Scientist: The target is a TlpA family protein disulfide reductase from Chitinophagaceae: MKQLLFAGLLLLAANTLVQAQPKKGEQAPDISIPNAQGKTVKLSSLKGKVVLIDFWASWCGPCRKAMPGLRTNYAAFKAKGFEIYGVSLDENKNAWKKAVAADQITWIQVNEPGGWESHTARAWNIEQLPSAFLLDKQGKIVATDPTEAQLKALLQTMLP

The starting nanobody, numbered sequentially along its chain, is: EVQLVESGGGLVKPGGSLRLSCAASGFDISGYAMAWFRQAPGKEREFVSKIVGADKKFYADSVKGRFTISRDNAKNSLYLQMNSLRAEDTAVYYCARLKSFWSLTADIWGQGTLVTVSS

Here is the predicted structure of the unmutated complex.
Amino acid sequence: MKQLLFAGLLLLAANTLVQAQPKKGEQAPDISIPNAQGKTVKLSSLKGKVVLIDFWASWCGPCRKAMPGLRTNYAAFKAKGFEIYGVSLDENKNAWKKAVAADQITWIQVNEPGGWESHTARAWNIEQLPSAFLLDKQGKIVATDPTEAQLKALLQTMLP
Amino acid sequence: EVQLVESGGGLVKPGGSLRLSCAASGFDISGYAMAWFRQAPGKEREFVSKIVGADKKFYADSVKGRFTISRDNAKNSLYLQMNSLRAEDTAVYYCARLKSFWSLTADIWGQGTLVTVSS
């Protein structure tokens, strides 16, 4: 049925398939999209570090309200091997860059065209913002949507 | 508690206008796809309009060009401007929070506000 389903799914693939969101315990799918300087930064290049993937957008109020806590944890744990991989769902790159400056974001920031309809947002089945995934040093998802306090506690354990 | 409360319904003549409001509490609407649905007497609830992301708007064919969805993130409120109203627009209008950017399945519903379009 695998080969014959491809023909049937061609009629449905653009409109009806729901991809499962990557879950705790799974290897994170790679992400390969450009940063604010136009250089591609692969998520897989960060293996060896504990990584928070932060799906956000400049227009997302709760995303913006979370930035001070992310800055605090980044400052505390970056030198111990913590990285934040910020994936913006902004379709307006000027709004994205303006928000990065206004929120004093200094960690990795990447963006691709299409917003929530982008290849990455679809592959990760991003249903709402913010959406965050914490990866261990091997790229395995160990937490989803941690609070600031939960993130701090996990980082203390994983990066003593 | 998570809540949506509609207001602004009423009686209006054909060709008239109404503006519906939906006040959200317990969550920030800017992180979700937000929508209007309606249910006419004896009919199933149907999609009217949704707004996603910064300002991407979608409309049912039956209302396209006459209705405008908008939101004010500072007031945490969703709006539906209804112009050129017709008798067929008579329905209870519902504000909804959608479970996903991709689908029209709602996880939060308002109580509804009645719009009657009649001579």

Colleague: The structures and binding effects we discuss are all inferred by computation, not measured.

Scientist: How would you describe the impact of the binder mutation Gly53→Leu?

Colleague: Strongly negative, according to the prediction. Gly53, in CDR2, only grazes the target's Trp59 and Trp116, and with leucine no reliable binding pose emerges. There may be no room for a side chain beside those rings. The starting design remains our reference.

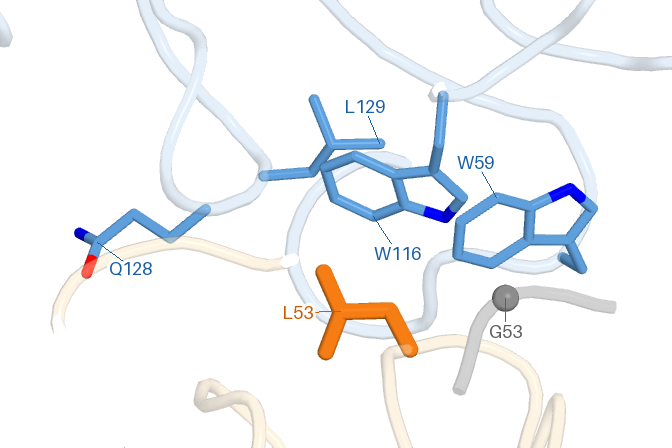
Gly53→Leu near target Trp59 and Trp116, with the old residue gray, the new one orange and the target's residues blue. In every panel, a dashed line is a polar contact in that particular model; the text goes by what most predictions agree on, which may be fewer bonds.

Scientist: Is Phe58→Asp + Phe101→Met harmful or helpful?

Colleague: Harmful, as modelled. In the reference, both phenylalanines lean on target Trp116, and Phe101, in CDR3, also lies along the target's loop from Ile126 to Leu129. The variant can't be placed with confidence. Lost aromatic packing is a plausible cause, though either mutation could be responsible.

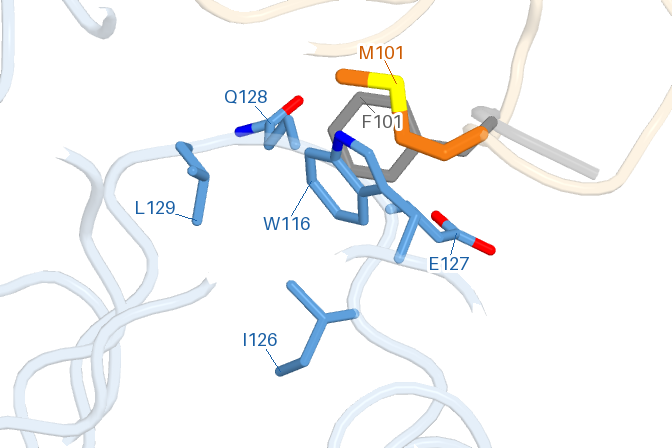
Phe101→Met with target Trp116 and Ile126 through Leu129.

Scientist: Is Val52→Trp + Phe58→Tyr a neutral change as far as binding goes?

Colleague: No, it's predicted to be detrimental. Both original CDR2 residues rest against target Trp116, and the variant's pose is uncertain. Tryptophan might crowd a spot that suits the compact valine, but this pair doesn't separate the two effects.

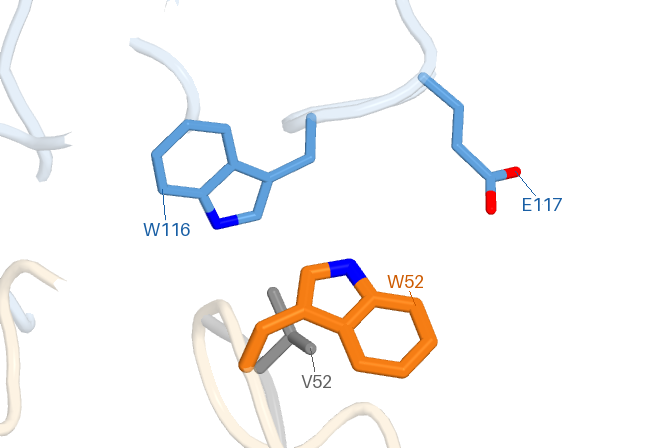
Val52→Trp beside target Trp116 and Glu117.

Scientist: Would Gly31→His + Gly53→Met be a gain or a loss for binding?

Colleague: A large predicted loss. Gly31, in CDR1, makes a backbone-to-backbone hydrogen bond with target Leu129, while Gly53 skims the target's Trp59 and Trp116. With both enlarged, no convincing complex forms, perhaps because the added bulk prevents a close approach.

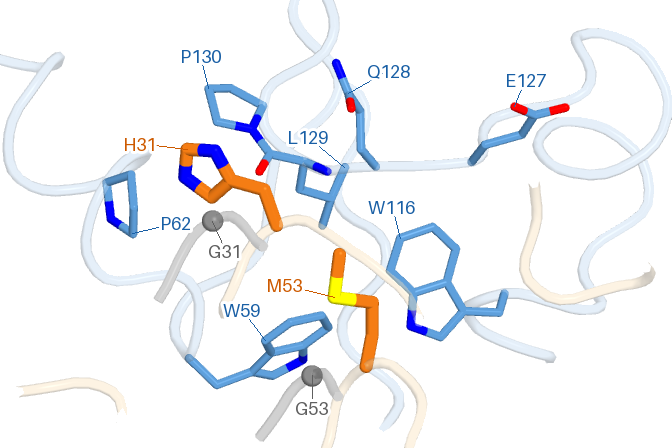
Gly31→His + Gly53→Met among target Trp59, Pro62, Trp116 and Leu129.

Scientist: What impact does Phe101→Asn have?

Colleague: A very negative one is expected. The phenyl ring fits against target Trp116 and the Ile126 to Leu129 stretch, whereas asparagine leaves no dependable pose. A small polar amide probably can't replace that broad hydrophobic surface.

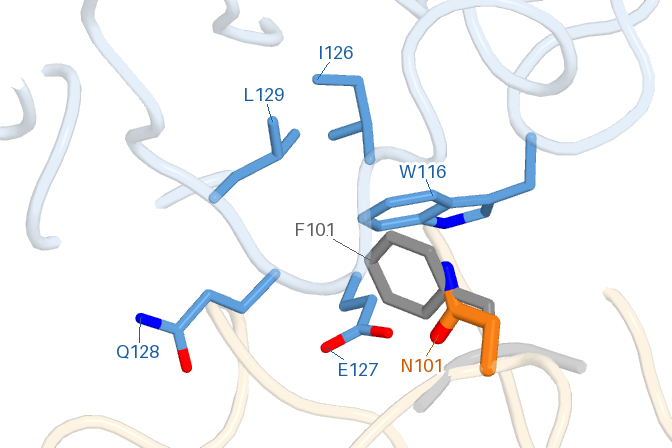
Phe101→Asn with target Trp116 and Ile126 through Leu129.

Scientist: Does Trp102→Arg hurt or help?

Colleague: It helps, in the prediction, and becomes the reference. This CDR3 tryptophan lies against target Trp116 and Arg122. Arginine instead hydrogen-bonds to the target's Asn125 and the backbone of its Trp116 and Ile126, and touches its Glu117. Arginine's many hydrogen-bond donors seem to suit this polar patch enough to outweigh the nearby positive charge of target Arg122.

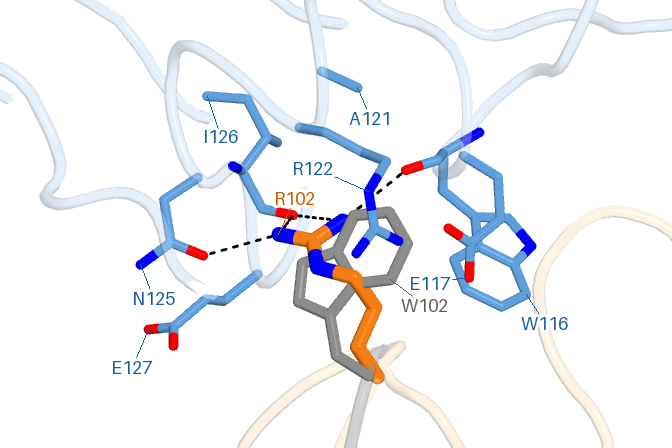
Trp102→Arg amid target Trp116, Glu117, Arg122, Asn125 and Ile126.

Scientist: Is Gly31→Ala + Ser100→Gly neutral?

Colleague: No, it's computed to be beneficial, and both mutations carry forward. Ala31 trades the backbone bond to target Leu129 for packing against target Pro62. In CDR3, Gly100 gives up most of serine's contact with target Glu127, but binder Phe101 and Arg102 gain backbone hydrogen bonds to that glutamate, and Arg102 adds a salt bridge to it. Binder Asp28 loses its salt bridge with target Lys65. Glycine's flexibility may let the loop settle, though neither mutation can be credited alone.

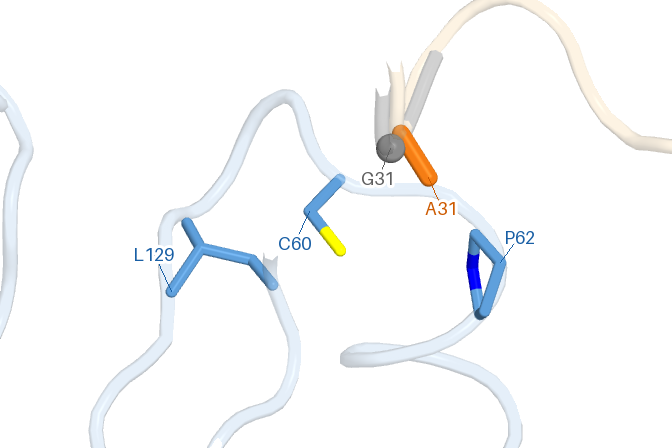
Gly31→Ala near target Cys60, Pro62 and Leu129.

Scientist: Would Phe101→Tyr be a gain or a loss?

Colleague: A large loss, as modelled. Phe101 now contacts target Trp59, Trp116 and Glu127 through Leu129. Tyrosine keeps target Trp116 and the backbone bonds to Glu127, but abandons the other packing to touch and hydrogen-bond with target Glu117. Binder Val52 also comes off Trp116. In this setting, the hydroxyl seems to draw the ring out of place.

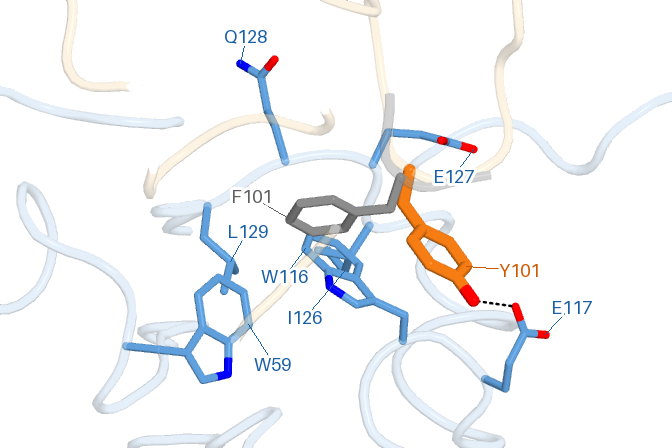
Phe101→Tyr with target Trp59, Trp116, Glu117 and Glu127 through Leu129.

Scientist: How would you describe the effect of Phe101→Trp?

Colleague: Negative, the prediction says. Tryptophan preserves most of phenylalanine's contacts and reaches target Leu89 and Ile126, but loses target Trp59. Next door, binder Arg102 swaps packing on target Glu117 for a salt bridge and drops its hydrogen bond to target Asn125. The larger ring may disturb its neighbor's fit.

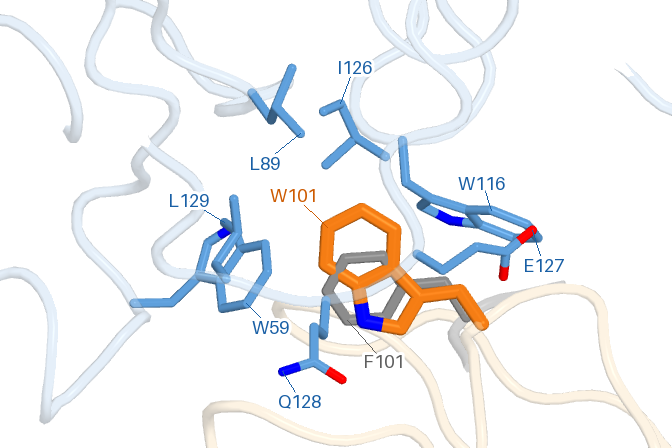
Phe101→Trp among target Trp59, Leu89, Trp116 and Ile126 through Leu129.

Scientist: Is Lys56→Tyr harmful or helpful?

Colleague: Harmful, by computation. Lys56, in CDR2, forms a salt bridge with target Glu91. Tyrosine hydrogen-bonds to that glutamate and packs against it and target Trp116, but apparently those contacts don't make up for the lost charge pairing.

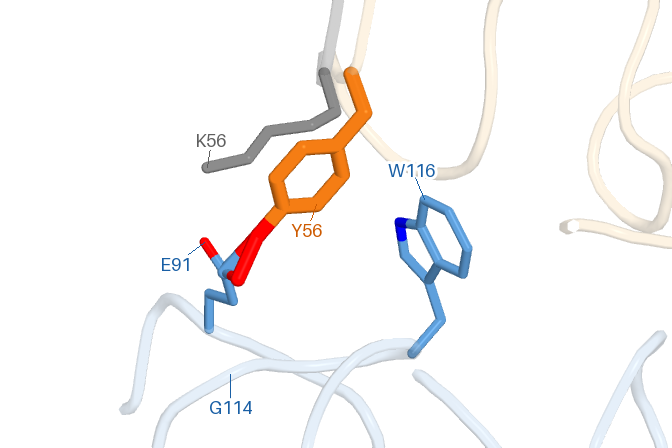
Lys56→Tyr beside target Glu91, Gly114 and Trp116.

Scientist: Is Gly53→Glu + Gly100→His a neutral change?

Colleague: No, it's expected to be highly detrimental. Gly53 just brushes target Trp59, as Gly100 does target Glu127, and the variant has no trustworthy pose. The blame can't be divided, but every variant that enlarges position 53 fares badly, which suggests tight space there.

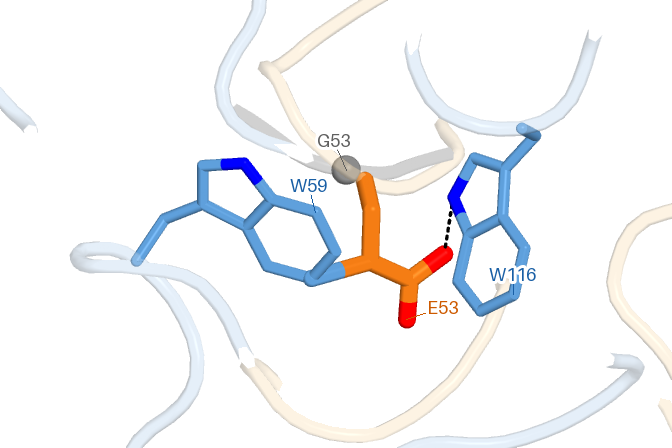
Gly53→Glu next to target Trp59 and Trp116.

Scientist: Would Ser30→Phe + Phe101→Tyr be a gain or a loss?

Colleague: A heavy predicted loss. Ser30, in CDR1, hydrogen-bonds to the backbone of target Gly61, which a phenyl side chain can't do, and Phe101 sits against target Trp59 and Trp116. No clear pose remains to inspect. Tyr101 alone already does badly on this reference, so the cost of Phe30 is unknown.

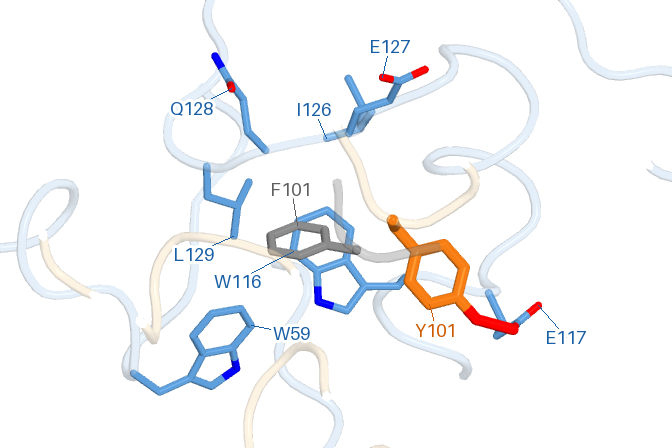
Phe101→Tyr near target Trp59, Trp116, Glu117 and Leu129.

Scientist: What is the impact of Phe101→Tyr + Leu104→Asn?

Colleague: Positive, as modelled, and the pair joins the reference. Here Tyr101 retains phenylalanine's packing and its backbone-to-backbone bond with target Glu127, and adds a hydrogen bond to the backbone of target Leu129. Binder Tyr32 gains contact with target Gln128, while Arg102 loses its backbone bond to target Glu127.

Since tyrosine alone is unfavorable, Asn104 evidently makes the difference. Yet neither leucine nor asparagine at this CDR3 position touches the target steadily, so the contacts don't say why. An effect on loop shape is one possibility.

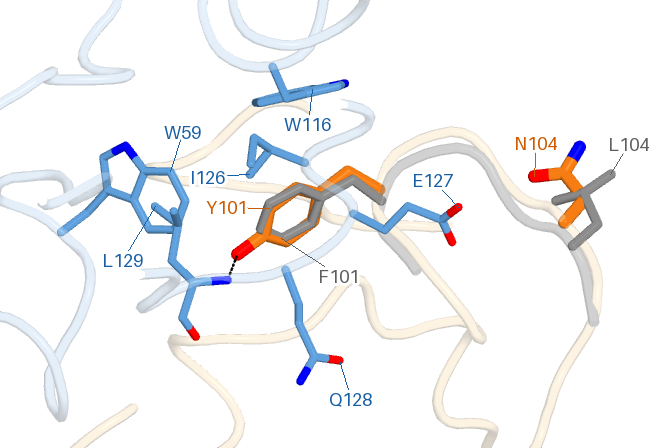
Phe101→Tyr + Leu104→Asn with target Trp59, Trp116 and Ile126 through Leu129.

Scientist: Is Phe58→Tyr by itself harmful or helpful?

Colleague: Helpful, the prediction suggests, so it's kept. In the current reference Phe58 has no lasting target contact, and tyrosine only brushes target Trp116. Elsewhere, binder Ala31 gains a backbone hydrogen bond to target Gln128. The light local contact hardly explains the gain, which may be indirect.

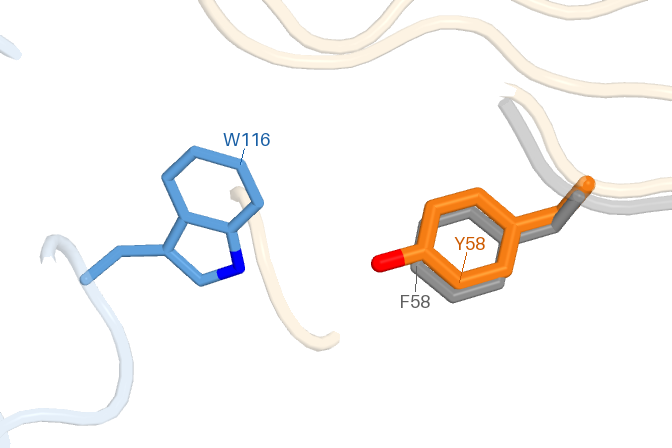
Phe58→Tyr beside target Trp116.

Scientist: Is Val52→Leu + Arg102→Lys neutral for binding?

Colleague: No, it's computed to be severely detrimental. Val52 rests on target Trp116, and Arg102 hydrogen-bonds to target Trp116, Asn125 and Ile126. The variant finds no secure pose. Lysine keeps the charge but lacks arginine's flat spread of donors, and leucine adds bulk, so either could matter.

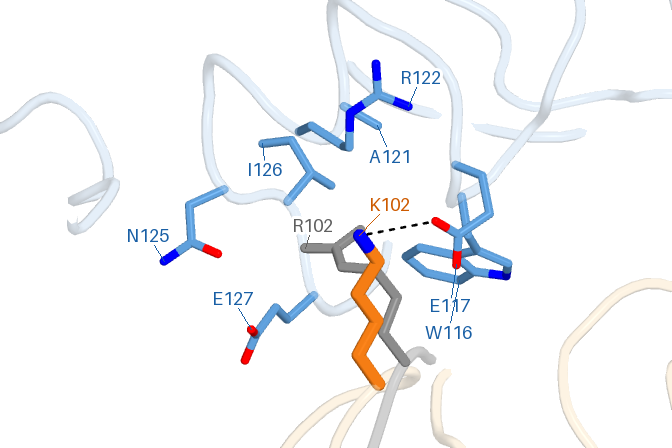
Arg102→Lys amid target Trp116, Glu117, Arg122, Asn125 and Ile126.

Scientist: Would Ser30→Asp + Tyr101→Lys be a gain or a loss?

Colleague: A large loss is expected. Aspartate can't donate a hydrogen bond to the backbone of target Gly61 as serine can, and lysine puts a charge where a ring lies against target Trp59, Trp116 and Leu129. With no reliable pose for the pair, both explanations are tentative.

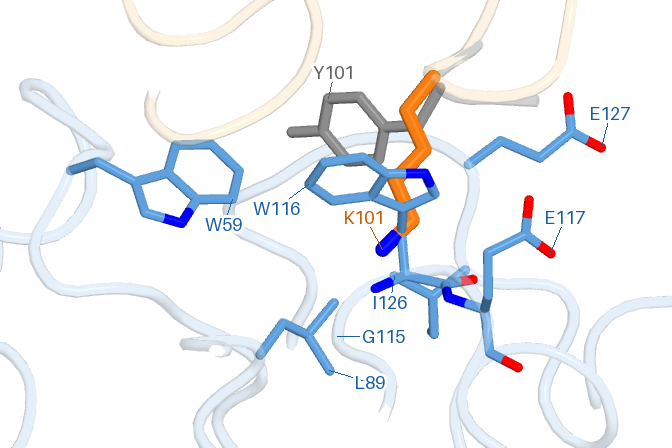
Tyr101→Lys, overlaid on the earlier design's pose, with target Trp59, Leu89, Trp116 and Glu127.

Scientist: Which design is best overall?

Colleague: The one carrying Gly31→Ala + Phe58→Tyr + Ser100→Gly + Phe101→Tyr + Trp102→Arg + Leu104→Asn. It has a confidently modelled interface and is predicted to bind far better than the start. Its sequence is: EVQLVESGGGLVKPGGSLRLSCAASGFDISAYAMAWFRQAPGKEREFVSKIVGADKKYYADSVKGRFTISRDNAKNSLYLQMNSLRAEDTAVYYCARLKGYRSNTADIWGQGTLVTVSS

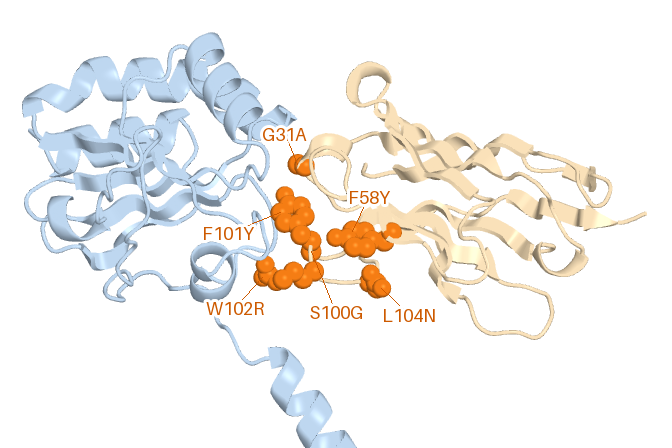
The whole final complex, with the target pale blue, the binder pale orange and side chains that differ from the start as orange spheres.

Scientist: So what does this target want from a binder?

Colleague: The predictions favor a six-membered aromatic ring at binder position 101, set against target Trp59, Trp116 and Glu127 through Leu129. That means phenylalanine, or tyrosine when Asn104 accompanies it. Beside it, they favor Arg102, donating hydrogen bonds to the target's backbone and Asn125.

In CDR1, the preferred design has Ser30 bonding to target Gly61, Asp28 paired again with target Lys65, and a small Ala31, introduced together with Gly100, against target Pro62. In CDR2, it has compact Val52 on target Trp116, Ala54 on target Trp59, positive Lys56 facing target Glu91, and Tyr58 at the edge.

The predictions argue against bulk at position 53, tryptophan or nonaromatic residues at 101, and trading away the charge at 56. Larger residues at 52, lysine at 102 and replacements for Ser30 also look risky, though that evidence comes only from paired mutations.